Side-chain swaps in an antibody Fv against a polymerase nucleotidyl transferase domain-containing protein

A phenylalanine on a helix, with a tyrosine beside it and a second phenylalanine one turn away, marked the site on the target, a polymerase nucleotidyl transferase domain-containing protein. The site also took in several aspartates and a patch of aliphatic side chains. All structures and binding outcomes here were computed predictions, not laboratory measurements.

Target sequence: MKYAQAHALLTEHKAFLAAHFGVTSLALFGSTARDTATDRSDVDILVDFDGPATSKRYFGVQFYLEDLFHCPVDLVTEKALRAELRPFIEKEAILV

Starting Fv: VH: EVQLVESGGGLVKPGGSLKLSCTASGFTFDDAALSWVRQTPEKRLEWVAFINDDSSYKYYPDTVKGRFTISRDNAENTLYLQMSSLKSEDTAIYYCARHLGRAFDYWGLGTTLTVSS VL: DIQMTQSPSSLSASLGGRVTITCKASQDIGHNVAWYQHKPGKGPRLLIHYTGTLLPGIPSRFSGSGSGRDYSFSISNLEPEDVATYYCLQVKRGYSFGAGTKLELK

The predicted pose of the binder on its target:
Amino acid sequence: MKYAQAHALLTEHKAFLAAHFGVTSLALFGSTARDTATDRSDVDILVDFDGPATSKRYFGVQFYLEDLFHCPVDLVTEKALRAELRPFIEKEAILV
Amino acid sequence: EVQLVESGGGLVKPGGSLKLSCTASGFTFDDAALSWVRQTPEKRLEWVAFINDDSSYKYYPDTVKGRFTISRDNAENTLYLQMSSLKSEDTAIYYCARHLGRAFDYWGLGTTLTVSS
Amino acid sequence: DIQMTQSPSSLSASLGGRVTITCKASQDIGHNVAWYQHKPGKGPRLLIHYTGTLLPGIPSRFSGSGSGRDYSFSISNLEPEDVATYYCLQVKRGYSFGAGTKLELK
Repeated sequence: MKYAQAHALLTEHKAFLAAHFGVTSLALFGSTARDTATDRSDVDILVDFDGPATSKRYFGVQFYLEDLFHCPVDLVTEKALRAELRPFIEKEAILV
Repeated sequence: EVQLVESGGGLVKPGGSLKLSCTASGFTFDDAALSWVRQTPEKRLEWVAFINDDSSYKYYPDTVKGRFTISRDNAENTLYLQMSSLKSEDTAIYYCARHLGRAFDYWGLGTTLTVSS
Repeated sequence: DIQMTQSPSSLSASLGGRVTITCKASQDIGHNVAWYQHKPGKGPRLLIHYTGTLLPGIPSRFSGSGSGRDYSFSISNLEPEDVATYYCLQVKRGYSFGAGTKLELK
């Protein structure tokens, strides 16, 4: 998926994700953020929530975005990141 | 305290059917995605079914697709696995597991299925 | 399907020592690996997720690292309670476990 398409779709649906799943931030990272993704690439998304990342919230967002993008989504929560990995992912991440 | 308690295992002949149950306590069941994972006699762990919180998404590996059905009753805090057309390779300890993100953070003690002539 | 090749299949090490277990994925899994401890008669215990993030209450002598296809899990300062079988799990696409590593003390 191209960067411009992924960013536009996330921007359009951000309010829904906030209202229904408690999403407080979204960022693209990985090959989609670098605009080097192929048709077979996952869309890498960093997410944070206004409370615990329950299974309902996590899978709700993941399935919603996979249905929206028609491709696999690699959804990573802020709380799952190790301190050592965070600077490398945040360096390339593009907030939506 | 999170608890997951599996039951319903037993001895079944090839081609038979069996339904496993898992009762949950100590967390909000309606907020959890759940899976069944099995351990074979060779000590391999294999995921066998996924269900999300409201049953709108169910997934299976090809090895059990069409033979196994996962379901849940959120009013009874219970997860089920209906198994049919059982084969000797389905012999395993079956675990009920709760998801944390994609991983499984809490597991039961398991219930044993033996498929044998 | 993503295969996880775990090695070694068994380990024997001394109290206070260090062991390392590896898993190689058949494709890039983007840090989407978890590590489990399994003792007979119990359910598996999640130790580490997303390569190296410890679960609450897991001692810091457990650690994980890696990227791409290659991931490692280590236990330092081995204690008698660490006798178990350890498994990696990929969660990038579906769920695939490594074959397991049985850890024994000398």

Heavy- and light-chain residues carry the prefixes H: and L:, and target residues carry none. Numbering is sequential along each chain. Each mutant was made from and compared with the working design, the best up to that point.

L:H31R was predicted to bind much more weakly than the starting Fv. In CDR-L1, L:His31 had rested against Leu85, whereas the mutant could not be placed reliably. A long, charged arginine may have been a poor partner for leucine.

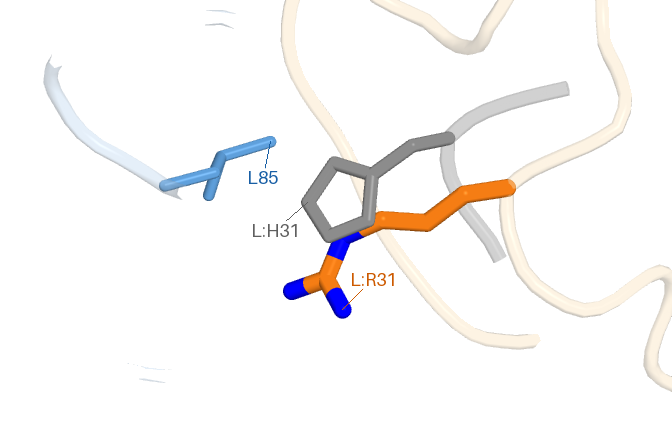
L:H31R beside Leu85, with the old side chain gray, the new one orange and target residues blue. Here and below, any dashes link polar atoms that lie close in one sampled model; the discussion ignores those that don't recur across predictions.

H:A32I + L:N32L came out far behind in the prediction. H:Ala32 in CDR-H1 had only grazed Ser55, while L:Asn32 in CDR-L1 had given Asp74 a hydrogen bond that a leucine side chain cannot supply. No dependable complex emerged, and neither swap could be singled out.

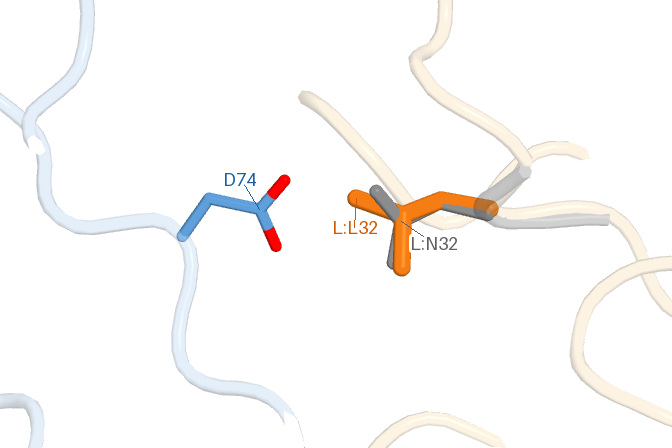
L:N32L near Asp74, laid onto the earlier design's pose.

The predicted effect of H:F50I was strongly negative. H:Phe50 in CDR-H2 had lain against Phe59 and Phe63, and the mutant's position was uncertain. A smaller, branched isoleucine probably could not replace the flat ring in this aromatic cluster.

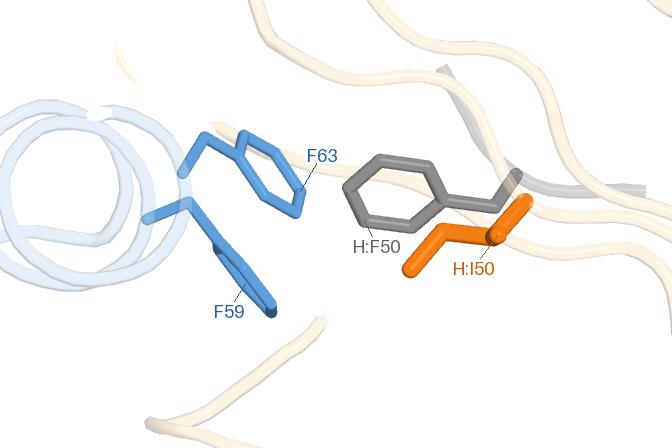
H:F50I with Phe59 and Phe63.

L:T51W was expected to hurt binding. L:Thr51 in CDR-L2 had made no consistent contact, whereas tryptophan reached Phe29, Val76, Leu81, Leu85 and Ile89. L:Tyr50 gained a hydrogen bond to Tyr58 but left Val76, L:His49 left Ala80, and H:Arg102 lost its bond to the Val73 backbone. The bulky ring seemed to win its contacts at the expense of existing ones.

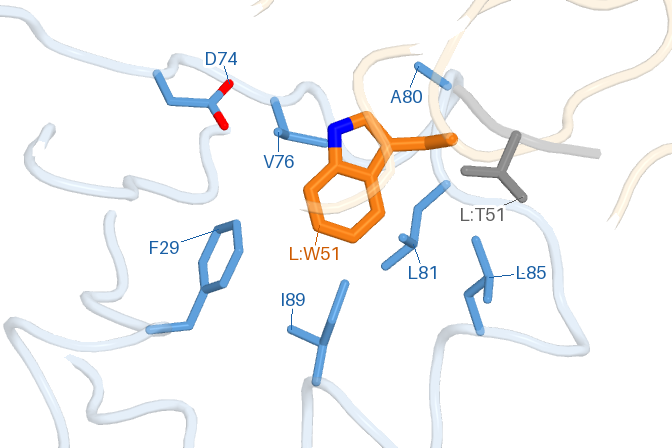
L:T51W among Phe29, Val76, Leu81, Leu85 and Ile89, with the old binder laid onto the new pose.

H:R102S + L:G52S fell far behind in the prediction. H:Arg102 in CDR-H3 had packed against Tyr58, hydrogen-bonded to it and to the Val73 backbone, and formed a salt bridge with Asp74. L:Gly52 in CDR-L2 had merely brushed Arg82. The mutant had no reliable placement. Losing arginine's reach and charge was a plausible cause, though not an isolated one.

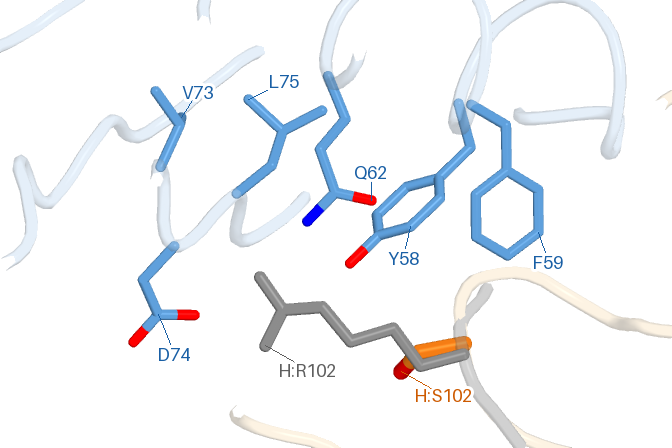
H:R102S with Tyr58, Val73 and Asp74.

For L:T53V, the predicted effect was sharply negative. L:Thr53 in CDR-L2 had hydrogen-bonded to the Ala80 backbone. Valine has nearly the same shape but no hydroxyl, so losing that bond may explain why no convincing complex was found.

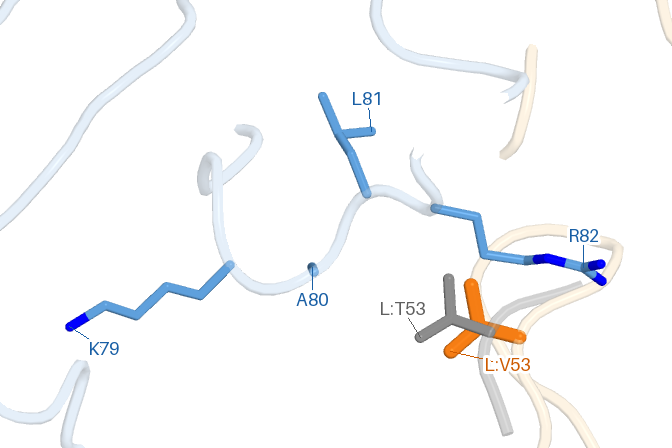
L:T53V beside Lys79, Ala80, Leu81 and Arg82.

H:H99Y + L:T53V was also predicted to bind far more weakly. H:His99 in CDR-H3 had touched Phe59 and made a backbone hydrogen bond with Ser55. The mutant's pose was unresolved, but removing the threonine that bonded to Ala80 had done that alone, so little was learned about the tyrosine.

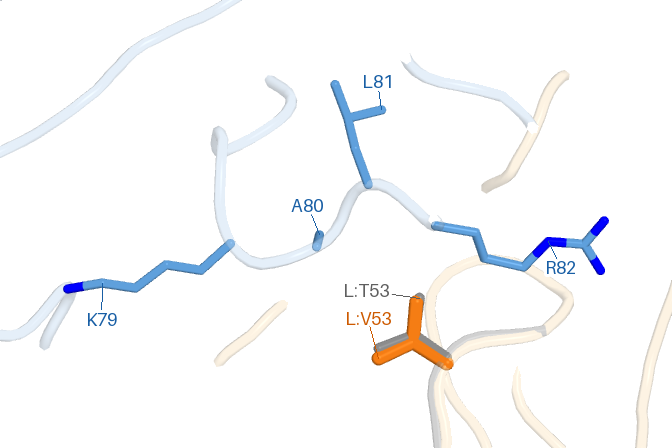
L:T53V near Ala80 and Arg82, laid onto the earlier design's pose.

H:G101E + L:G52A came out far ahead in the prediction. H:Gly101 in CDR-H3 had scarcely reached Tyr58 and Phe59, whereas glutamate packed against Tyr58 and Thr77 and hydrogen-bonded to the latter. L:Ala52, like the glycine before it, only brushed Arg82. The contacts suggested that glutamate filled unused space, although the swaps were not tested separately. Both entered the working design.

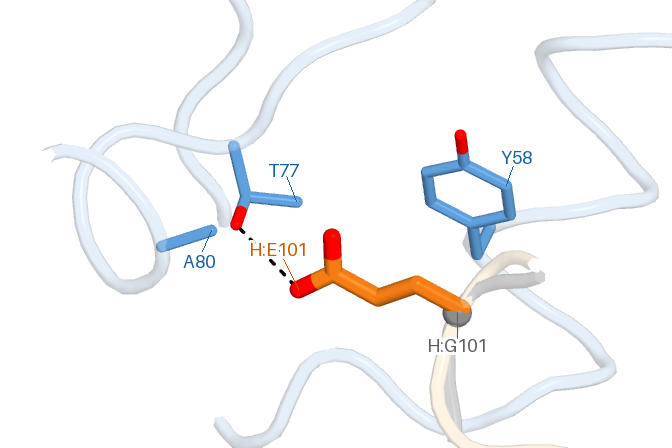
H:G101E with Tyr58, Thr77 and Ala80.

H:E101T was predicted to bind more weakly than this new working design. Threonine stayed against Tyr58 but lost both the packing and the hydrogen bond with Thr77, while H:Arg102 gained contact with Phe59. Glutamate's longer reach to Thr77 therefore appeared to matter, and it was kept.

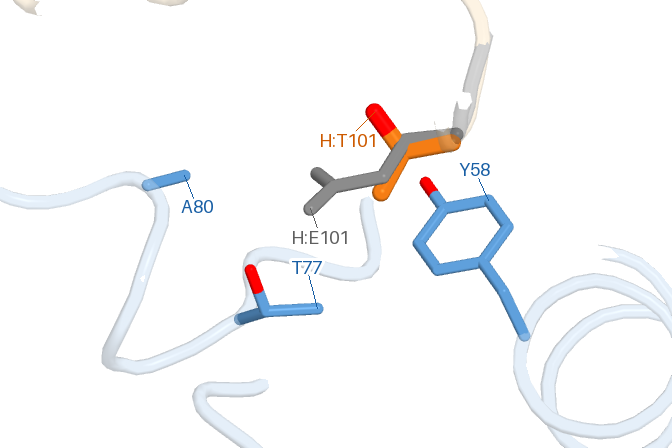
H:E101T with Tyr58, Thr77 and Ala80.

On its own, H:H99Y was expected to hurt greatly. Tyrosine still met Phe59, but the backbone bond with Ser55 disappeared. So did the hydrogen bonds from H:Asp31 to Lys56 and from H:Tyr57 to Asp67, along with the contact between H:Phe50 and Phe63. New contacts with Thr54 and the Leu75 backbone did not compensate. The larger ring probably shifted the heavy chain against the helix.

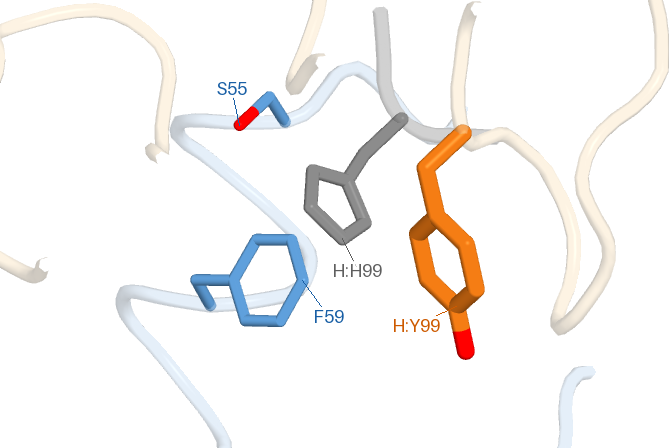
H:H99Y beside Ser55 and Phe59.

H:A33T + H:R102I had a large negative predicted effect. H:Ala33 in CDR-H1 had contacted Phe59 and made a backbone bond with Ser55, but threonine only skimmed Ser55 and Lys56. Isoleucine lay against Tyr58 and Phe59 without arginine's polar links to Tyr58, Gln62, Val73 and Asp74. The Fv also sat differently on the target, and either swap could have been responsible.

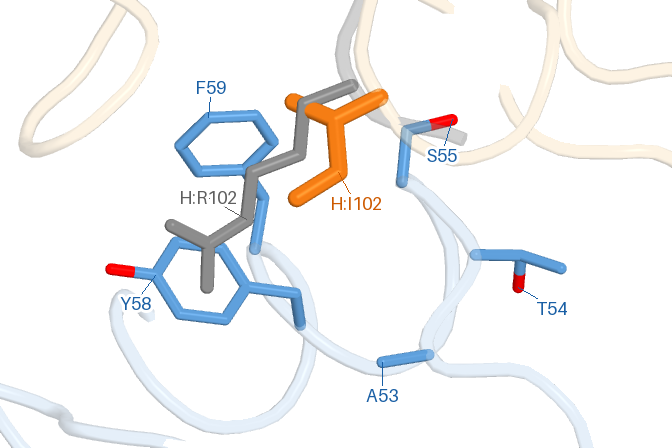
H:R102I with Ser55, Tyr58 and Phe59, with the old binder laid onto the new pose.

The prediction put H:D53R + H:H99W far behind. In the working design, H:Asp53 of CDR-H2 formed a salt bridge with Lys56. Arginine would bring like charges together there, and tryptophan might crowd the space beside Ser55 and Phe59. Without a trustworthy pose, both explanations remained tentative.

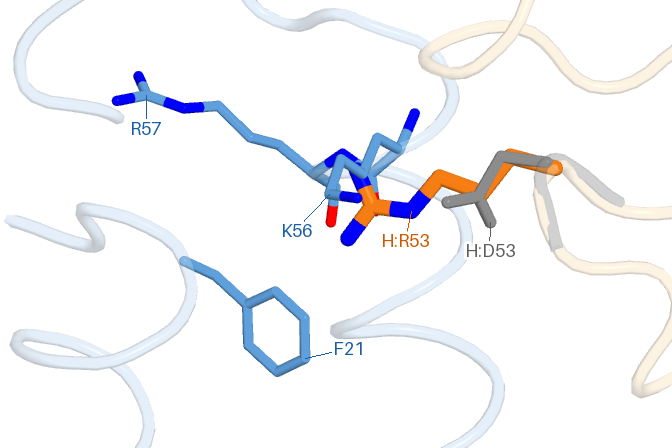
H:D53R near target residues Phe21, Lys56 and Arg57, laid onto the earlier design's pose.

L:N32Y was predicted to bind more weakly. Tyrosine gave up asparagine's hydrogen bond to Asp74, instead packing against Asp74 and Val76 and bonding to the Leu75 backbone. L:Lys92 also came to rest against Asp74. A small, direct hydrogen-bond donor apparently suited this carboxylate better than a ring covering it.

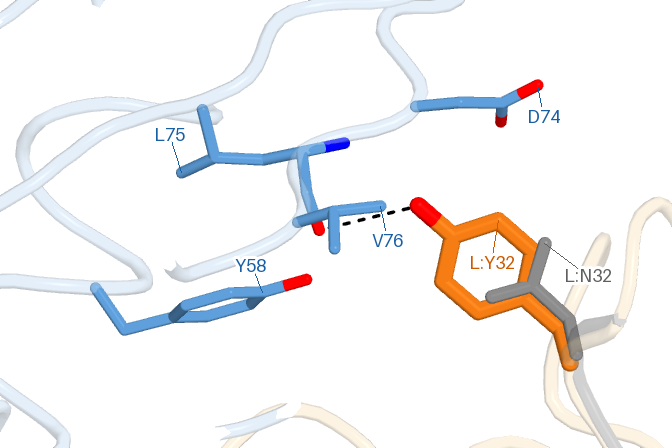
L:N32Y with Asp74, Leu75 and Val76.

H:D53Q + L:L54I was expected to hurt severely. Neutral glutamine lost the packing and salt bridge with Lys56, and isoleucine in CDR-L2 lost leucine's faint contact with Arg82. The bond from H:Arg102 to the Val73 backbone also went. The missing charge pair seemed the likelier cause, but the light-chain swap could not be excluded.

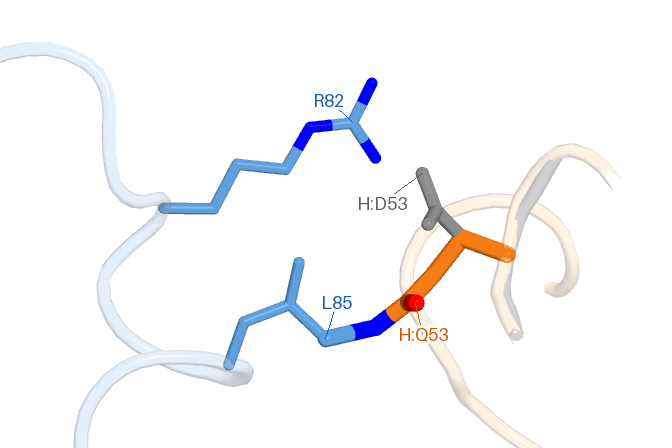
H:D53Q, with Arg82 and Leu85 drawn and the old binder laid onto the new pose.

The predicted effect of L:Y50T was negative. L:Tyr50 in CDR-L2 had spanned Val76, Ala80, Leu81 and Leu85, of which threonine reached only Ala80. It was presumably too small to cover this hydrophobic patch.

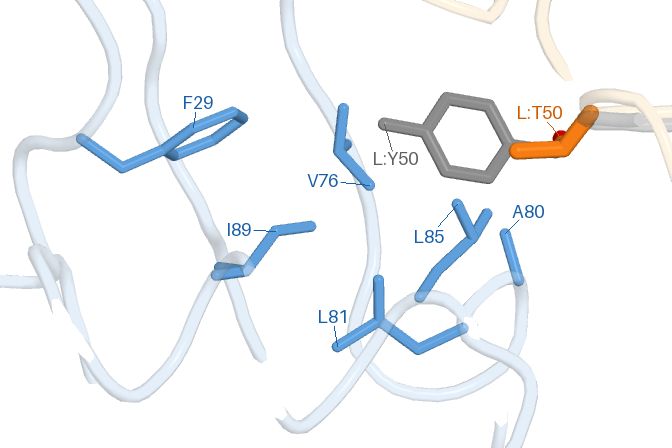
L:Y50T with Val76, Ala80, Leu81 and Leu85.

H:D53W + H:R102S came out behind in the prediction. Tryptophan lay across Lys56, Phe59 and Gly60, and serine kept only a hydrogen bond to Tyr58, so both positions lost their salt bridges. The setback was smaller than in earlier mutants at either position. Tryptophan's packing may have offset some of the loss, though those mutants differed in other ways too.

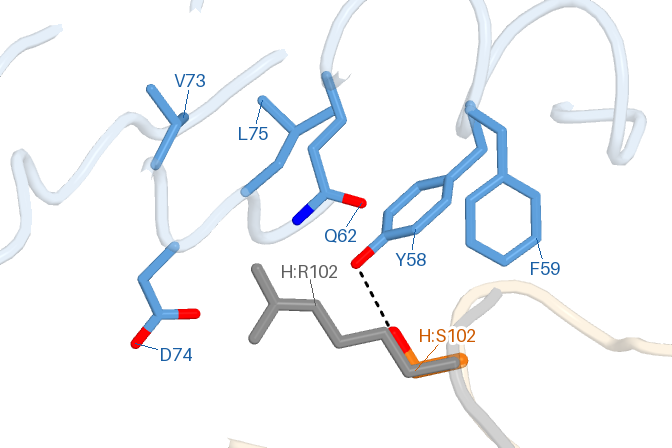
H:R102S with Tyr58, Gln62, Val73 and Asp74.

H:Y57R was predicted to bind more tightly. In CDR-H2, H:Tyr57 had leaned on Phe63 and hydrogen-bonded to Asp67. Arginine kept the Phe63 contact and formed a salt bridge with Asp67, while H:Asp31 picked up contact with Thr54. Its long stem and charged tip probably allowed it to add a complementary charge without sacrificing packing. The swap was carried forward.

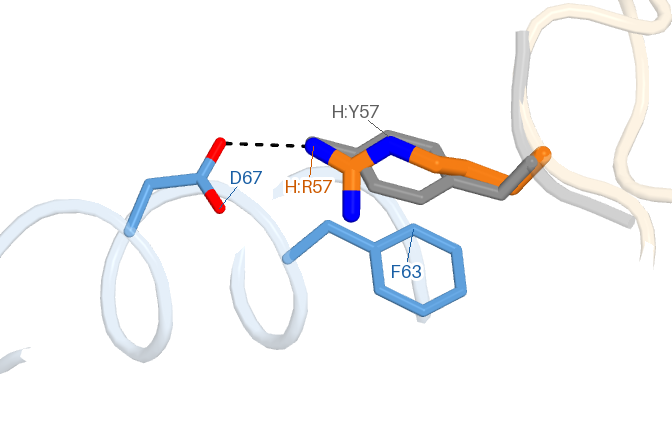
H:Y57R with Phe63 and Asp67.

The best design overall was H:Y57R + H:G101E + L:G52A. It came out far ahead of the starting Fv in the prediction, with a confidently modelled interface.

Final Fv: VH: EVQLVESGGGLVKPGGSLKLSCTASGFTFDDAALSWVRQTPEKRLEWVAFINDDSSRKYYPDTVKGRFTISRDNAENTLYLQMSSLKSEDTAIYYCARHLERAFDYWGLGTTLTVSS VL: DIQMTQSPSSLSASLGGRVTITCKASQDIGHNVAWYQHKPGKGPRLLIHYTATLLPGIPSRFSGSGSGRDYSFSISNLEPEDVATYYCLQVKRGYSFGAGTKLELK

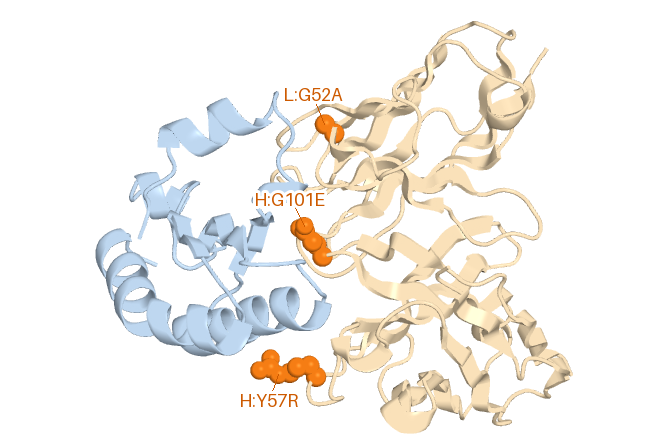
The whole final complex, with the target pale blue, the binder pale orange and side chains that differ from the start as orange spheres.

The predictions favored a binder that covered the target's hydrophobic surfaces with aromatic rings: H:Phe50 against Phe59 and Phe63, and L:Tyr50 over the patch around Leu81, with L:His31 beside Leu85. Around these they favored complementary charges, with H:Arg57 facing Asp67 and, on the evidence of paired swaps only, H:Asp53 facing Lys56 and H:Arg102 facing Asp74. They also preferred hydrogen-bonding side chains of suitable length: a long glutamate at H:101 for Thr77, a compact asparagine at L:32 for Asp74, and a threonine at L:53 for the Ala80 backbone. They disfavored shrinking the aromatic residues, removing these polar partners, and placing larger rings at H:99, L:32 or L:51, even where the ring made new contacts.